# Fitting a nanobody to Prostate and testis expressed 1

How do you grip a surface made mostly of β-strands, where oily and aromatic side chains lie among a few charged ones? That is the problem posed by this site on Prostate and testis expressed 1, from bats. Every structure here is a model, and every gain or loss of binding is calculated rather than measured.

Our target: MDRSLLRGLPVLFCCFRVLSGSFLDREYADSVQCTMCHIKFPGQKCTKGRGICFATTEEACTVGTIVKSDGTPWLTFMGCLKNCANVNNIKWSIYFVNFQCCRSHHFCNEQI

Our starting nanobody, the first lead: EVQLVESGGGLVQAGGSLRLSCVASGITDPLLVMAWYRQPPGNERDWVATIIADRTFYADSVKGRFTVSRDNAKNTLYLQMNSLEPEDTATYYCWDVMRDIWGQGTLVTVSS

Numbering runs sequentially along each chain, without an antibody scheme. Substitutions are always in the binder, and each design is made from, and compared with, the current lead.

## I52T and F57L

We begin in CDR2. Ile52 rests on target Phe77 and Phe99, while Phe57 spans target Thr62, Phe77, Cys80, Leu81 and Phe99. The pair brings a large predicted loss, and the binder cannot be placed reliably. Shrinking both side chains probably strips away too much hydrophobic contact.

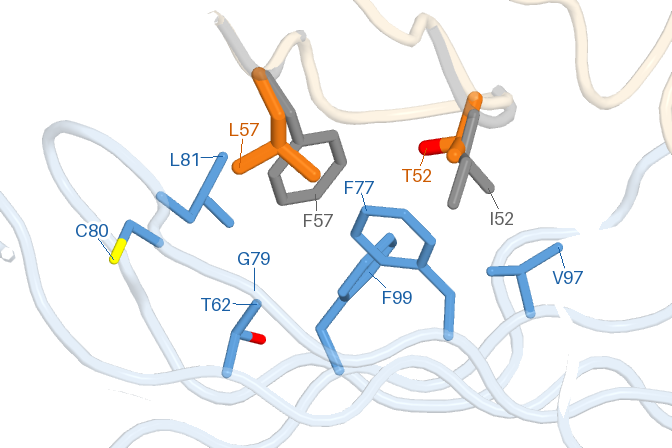
I52T and F57L near target Phe77, Leu81 and Phe99, with the variant laid onto the earlier pose, old side chains gray, new ones orange and target residues blue. Each close-up shows one of several predicted models, with close polar atoms joined by dashes; the text goes by what most predictions agree on, which may be fewer bonds.

## V33L and W95E

Val33, in CDR1, only grazes target Ile66 and Leu75. Trp95, in CDR3, lies against target Ile39 and Lys48. The calculation favors this design, and it becomes the current lead.

Glu95 forms a salt bridge with that lysine, Leu33 still makes only light contact, and the backbone of binder Pro30 gains a hydrogen bond to target Trp92. Charge pairing is an attractive explanation, but either substitution could contribute.

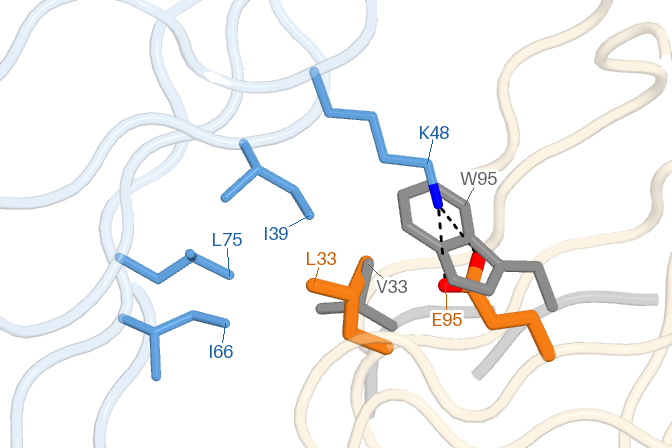
W95E and V33L with target Ile39, Lys48, Ile66 and Leu75.

## L31G

Leu31, in CDR1, merely brushes target Trp92. The predicted effect is positive, so we keep glycine. Contact remains marginal and offers no explanation; perhaps glycine lets the loop settle more comfortably.

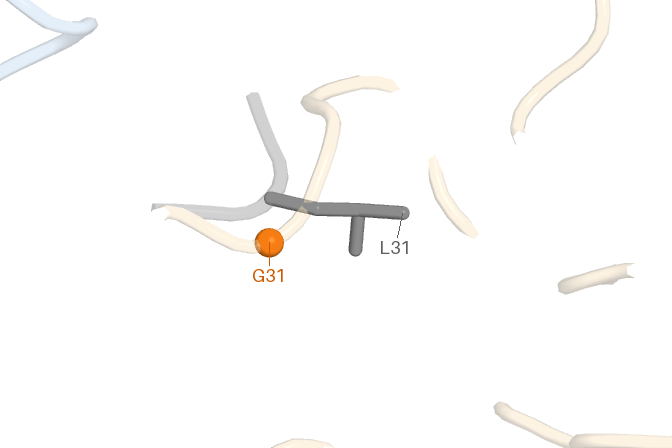
L31G, with no target residue near enough to draw.

## A53F and F57E

Back in CDR2, Ala53 touches target Trp92, and Phe57 covers the patch around target Phe77 and Leu81. This combination is predicted to destabilize the complex severely.

Phe53 reaches target Ile90, Trp92 and Phe99, while Glu57 hydrogen-bonds to target His38 and the Cys80 backbone. Yet position 57 loses its hydrophobic partners Phe77, Leu81 and Phe99, and the new contacts apparently cannot compensate.

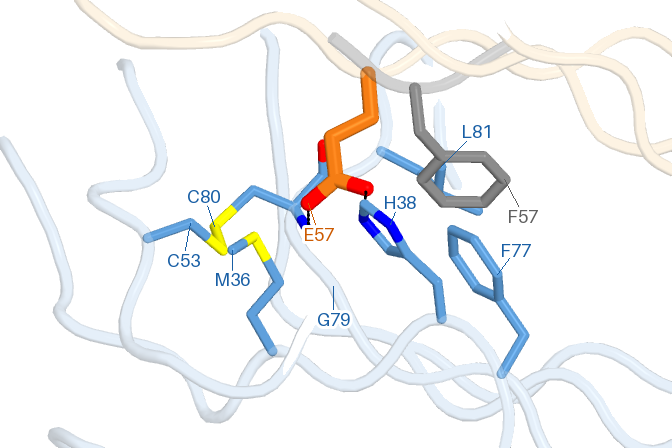
F57E among target His38, Phe77, Cys80 and Leu81.

## G31R

Gly31 sits at the fringe of target Trp92. Arginine is disfavored by the calculation, so glycine stays. Arg31 adds no substantial contact, and the hydrogen bond from binder Pro30 to that tryptophan disappears, suggesting a disturbed loop.

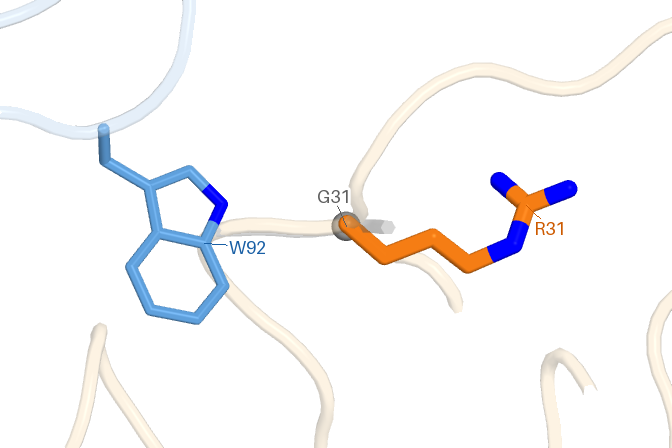
G31R beside target Trp92.

## I52F and D100N

Ile52 contacts target Phe77 and Phe99; Asp100, in CDR3, has no lasting partner on the target. Here we get a predicted gain, and both substitutions enter the current lead.

Phe52 keeps both aromatic partners and adds target Gly64, Ile66 and Val97, while Asn100 remains unengaged. Better filling of this hydrophobic patch is the likely reason, although neither change is tested alone.

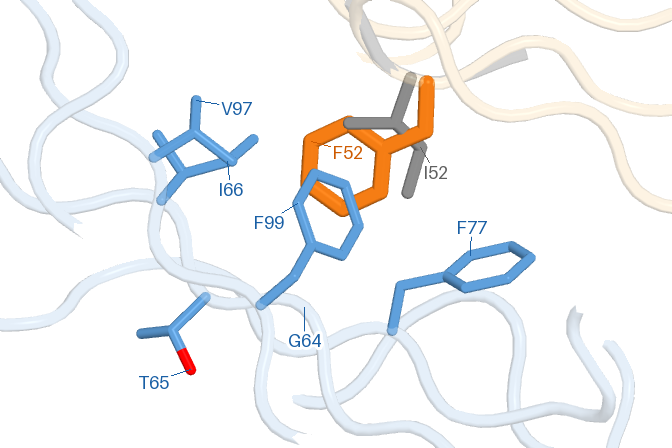
I52F with target Gly64, Ile66, Phe77, Val97 and Phe99.

## R55M and F57W

Arg55, in CDR2, leans on target Leu81 and Phe99. Phe57 now contacts target Thr62, Phe77, Cys80 and Leu81. The pair is predicted to be strongly deleterious, and no dependable pose emerges. Tryptophan may fit poorly, arginine may be missed, or both.

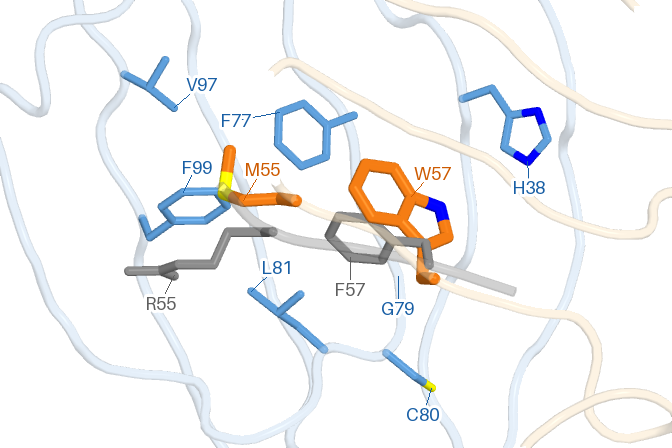
F57W and R55M near target Phe77, Leu81 and Phe99.

## R55V

Now Arg55 changes alone, at the same spot against target Leu81 and Phe99. The result is a large predicted loss.

Valine retains both partners. Elsewhere, binder Leu33 loses contact with target Leu75, and binder Tyr37 gains a hydrogen bond to target His38. These shifts hardly explain so large an effect. Arginine's length or charge may matter, which would also fit the methionine design.

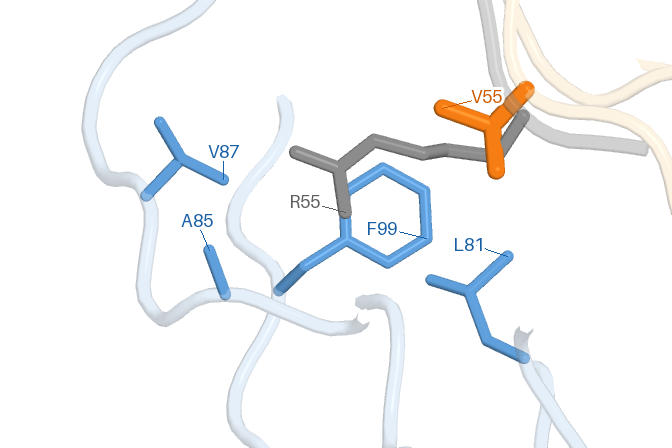
R55V with target Leu81, Ala85, Val87 and Phe99.

## G31Q and F52Y

Gly31 skims target Trp92, while Phe52 nestles among target Gly64, Ile66, Phe77, Val97 and Phe99. The calculation strongly disfavors this design and finds no convincing placement. Tyrosine may push a hydroxyl into a nonpolar space, but glutamine could also unsettle CDR1.

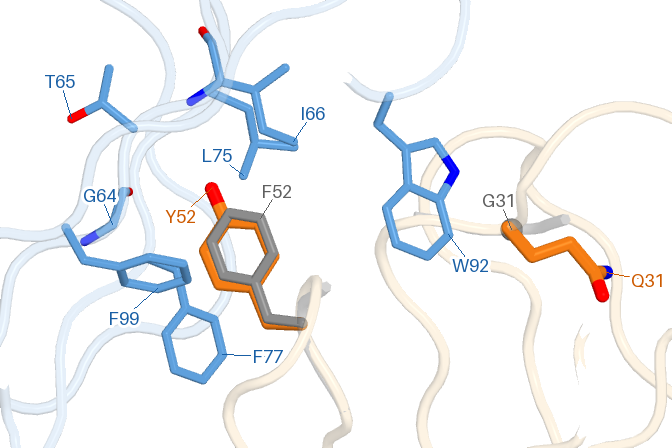
F52Y and G31Q near target Ile66, Phe77, Trp92 and Phe99, with the variant laid onto the earlier pose.

## A53F and F57M

Again we start from Ala53 against target Trp92, and Phe57 against target Thr62, Phe77, Cys80 and Leu81. The predicted effect is sharply negative.

Phe53 once more reaches target Ile90, Trp92 and Phe99. Met57 touches target Phe77, Gly79 and Cys80 but misses Thr62 and Leu81. A flexible chain may replace the flat ring poorly, though the bulk at 53 could share the blame.

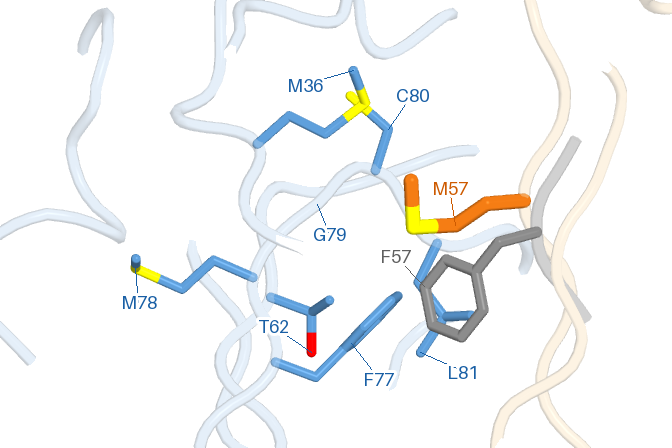
F57M with target Thr62, Phe77, Gly79, Cys80 and Leu81.

## P30L and T56N

Pro30, in CDR1, hydrogen-bonds through its backbone to target Trp92. Thr56, in CDR2, just reaches target Leu81. Together the substitutions are predicted to be neutral, and the current lead stands.

Both new residues make only slight contact. The Pro30 hydrogen bond goes, as does the link from binder Asp29 to target Ser93, while binder Trp47 regains contact with target Met36. Those CDR1 bonds seem dispensable, or their loss is offset.

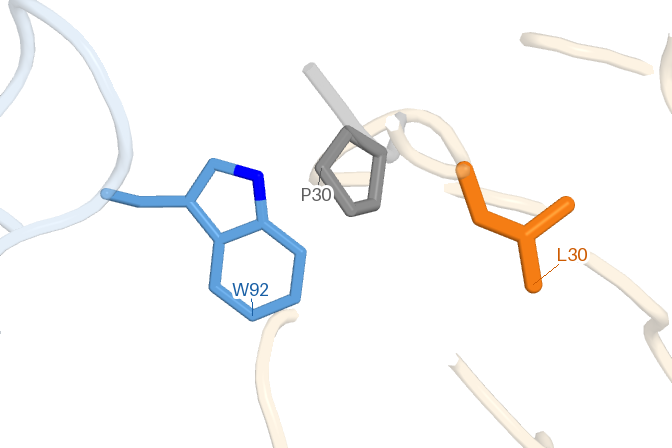
P30L beside target Trp92.

## L33V

In the current lead, Leu33 rests against target Leu75. Restoring the original valine is predicted to destabilize the complex. Val33 only grazes target Ile66, so leucine's extra reach probably matters, and it may have contributed to the earlier gain alongside W95E.

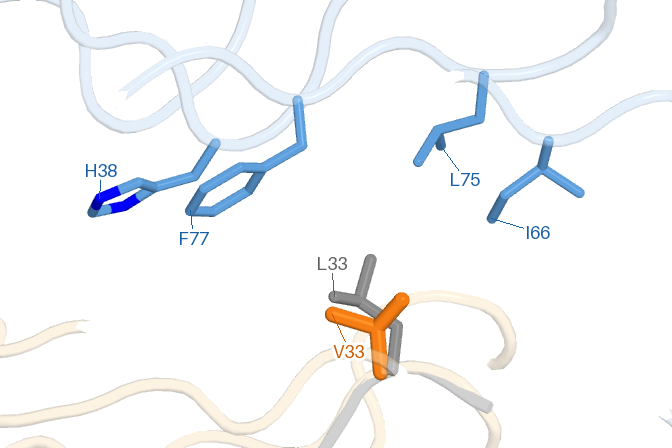
L33V with target His38, Ile66, Leu75 and Phe77.

## A53P and F57E

Ala53 adjoins target Trp92, and Phe57 lies over the target's Phe77 and Leu81 patch. We see a large predicted loss, with no trustworthy pose. Proline may distort CDR2, while glutamate puts charge on a largely nonpolar surface.

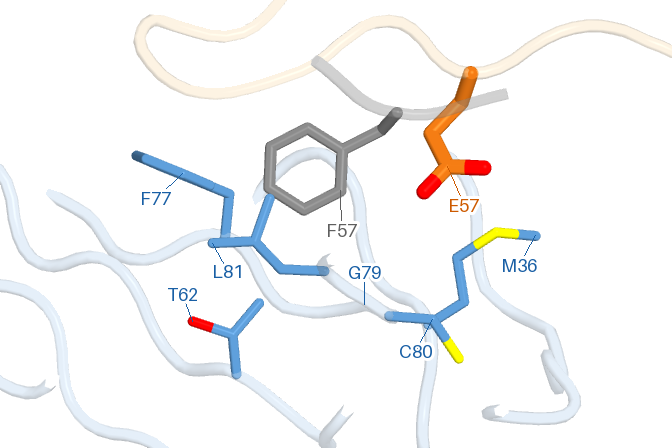
F57E near target Thr62, Phe77, Cys80 and Leu81.

## F52Y and E95I

Phe52 fills the patch around target Ile66, Phe77 and Phe99, and Glu95 pairs with target Lys48. This design is predicted to be highly deleterious, and its binding geometry is unresolved. Isoleucine cannot form the salt bridge, and the tyrosine hydroxyl is again suspect, but we cannot separate their effects.

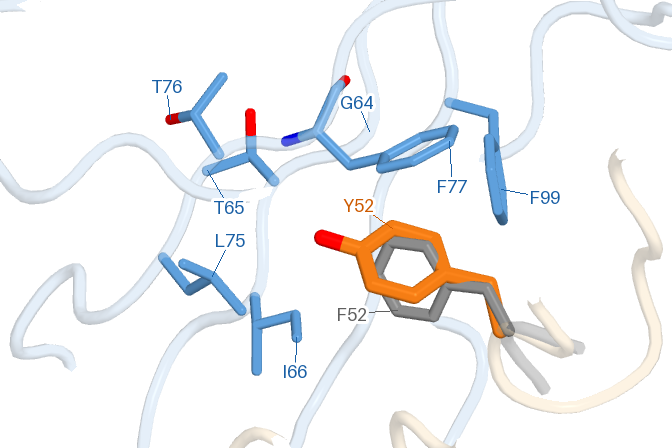
F52Y with target Gly64, Ile66, Phe77 and Phe99.

## M98T

Met98, in CDR3, contacts target Ile66, Trp74 and Tyr95. Threonine leaves predicted binding about unchanged, and methionine stays. Thr98 keeps only the tryptophan contact, suggesting that the other two add little.

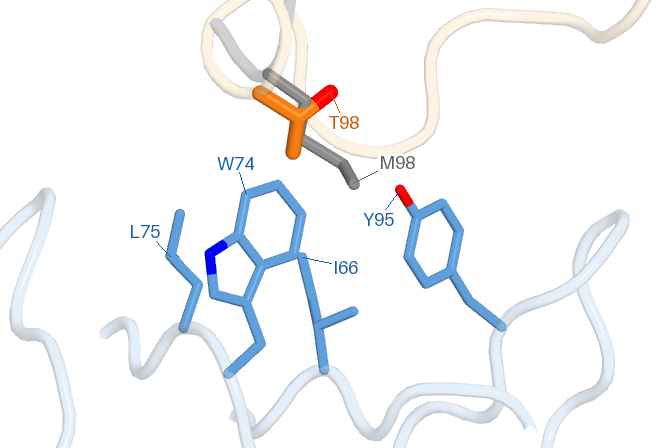
M98T with target Ile66, Trp74, Leu75 and Tyr95.

## D29E

Asp29, in CDR1, touches and hydrogen-bonds to target Ser93. The predicted effect is neutral, so we retain aspartate. Glu29 keeps the contact without the hydrogen bond, which is therefore probably worth little.

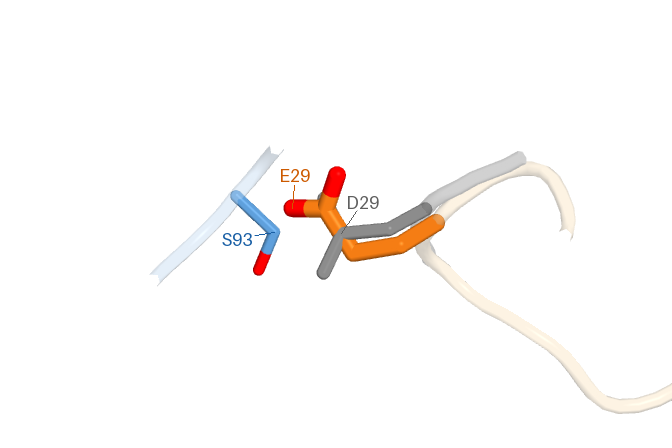
D29E beside target Ser93.

## What this target wants

The best design carries L31G, V33L, I52F, W95E and D100N. It shows a large predicted gain over the start, with a confidently modelled interface.

Its sequence: EVQLVESGGGLVQAGGSLRLSCVASGITDPGLLMAWYRQPPGNERDWVATIFADRTFYADSVKGRFTVSRDNAKNTLYLQMNSLEPEDTATYYCEDVMRNIWGQGTLVTVSS

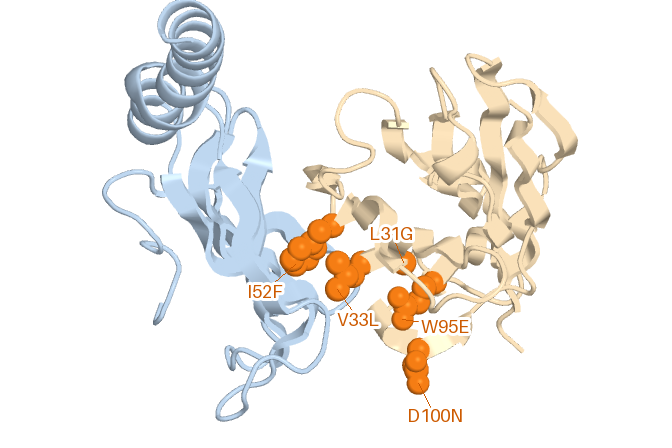
The final complex, with the target pale blue, the binder pale orange and side chains that differ from the start as orange spheres.

The predictions favor a hydrophobic center, with binder Phe52 and Phe57 sharing target Phe77, and binder Leu33 reaching target Leu75. They also favor arginine at binder position 55, against target Leu81 and Phe99, and glycine at 31. Binder Glu95 opposite target Lys48 is worth keeping, though its benefit is never isolated. Binder positions 29, 30, 56 and 98 tolerate the alternatives tried.

The calculations argue against valine at 33 or 55, and against leucine or arginine at 31. Every design that replaces Phe57, replaces Ala53, or puts threonine or tyrosine at 52 suffers a large predicted loss. All of those carry two substitutions, so take them as cautions rather than separate rules.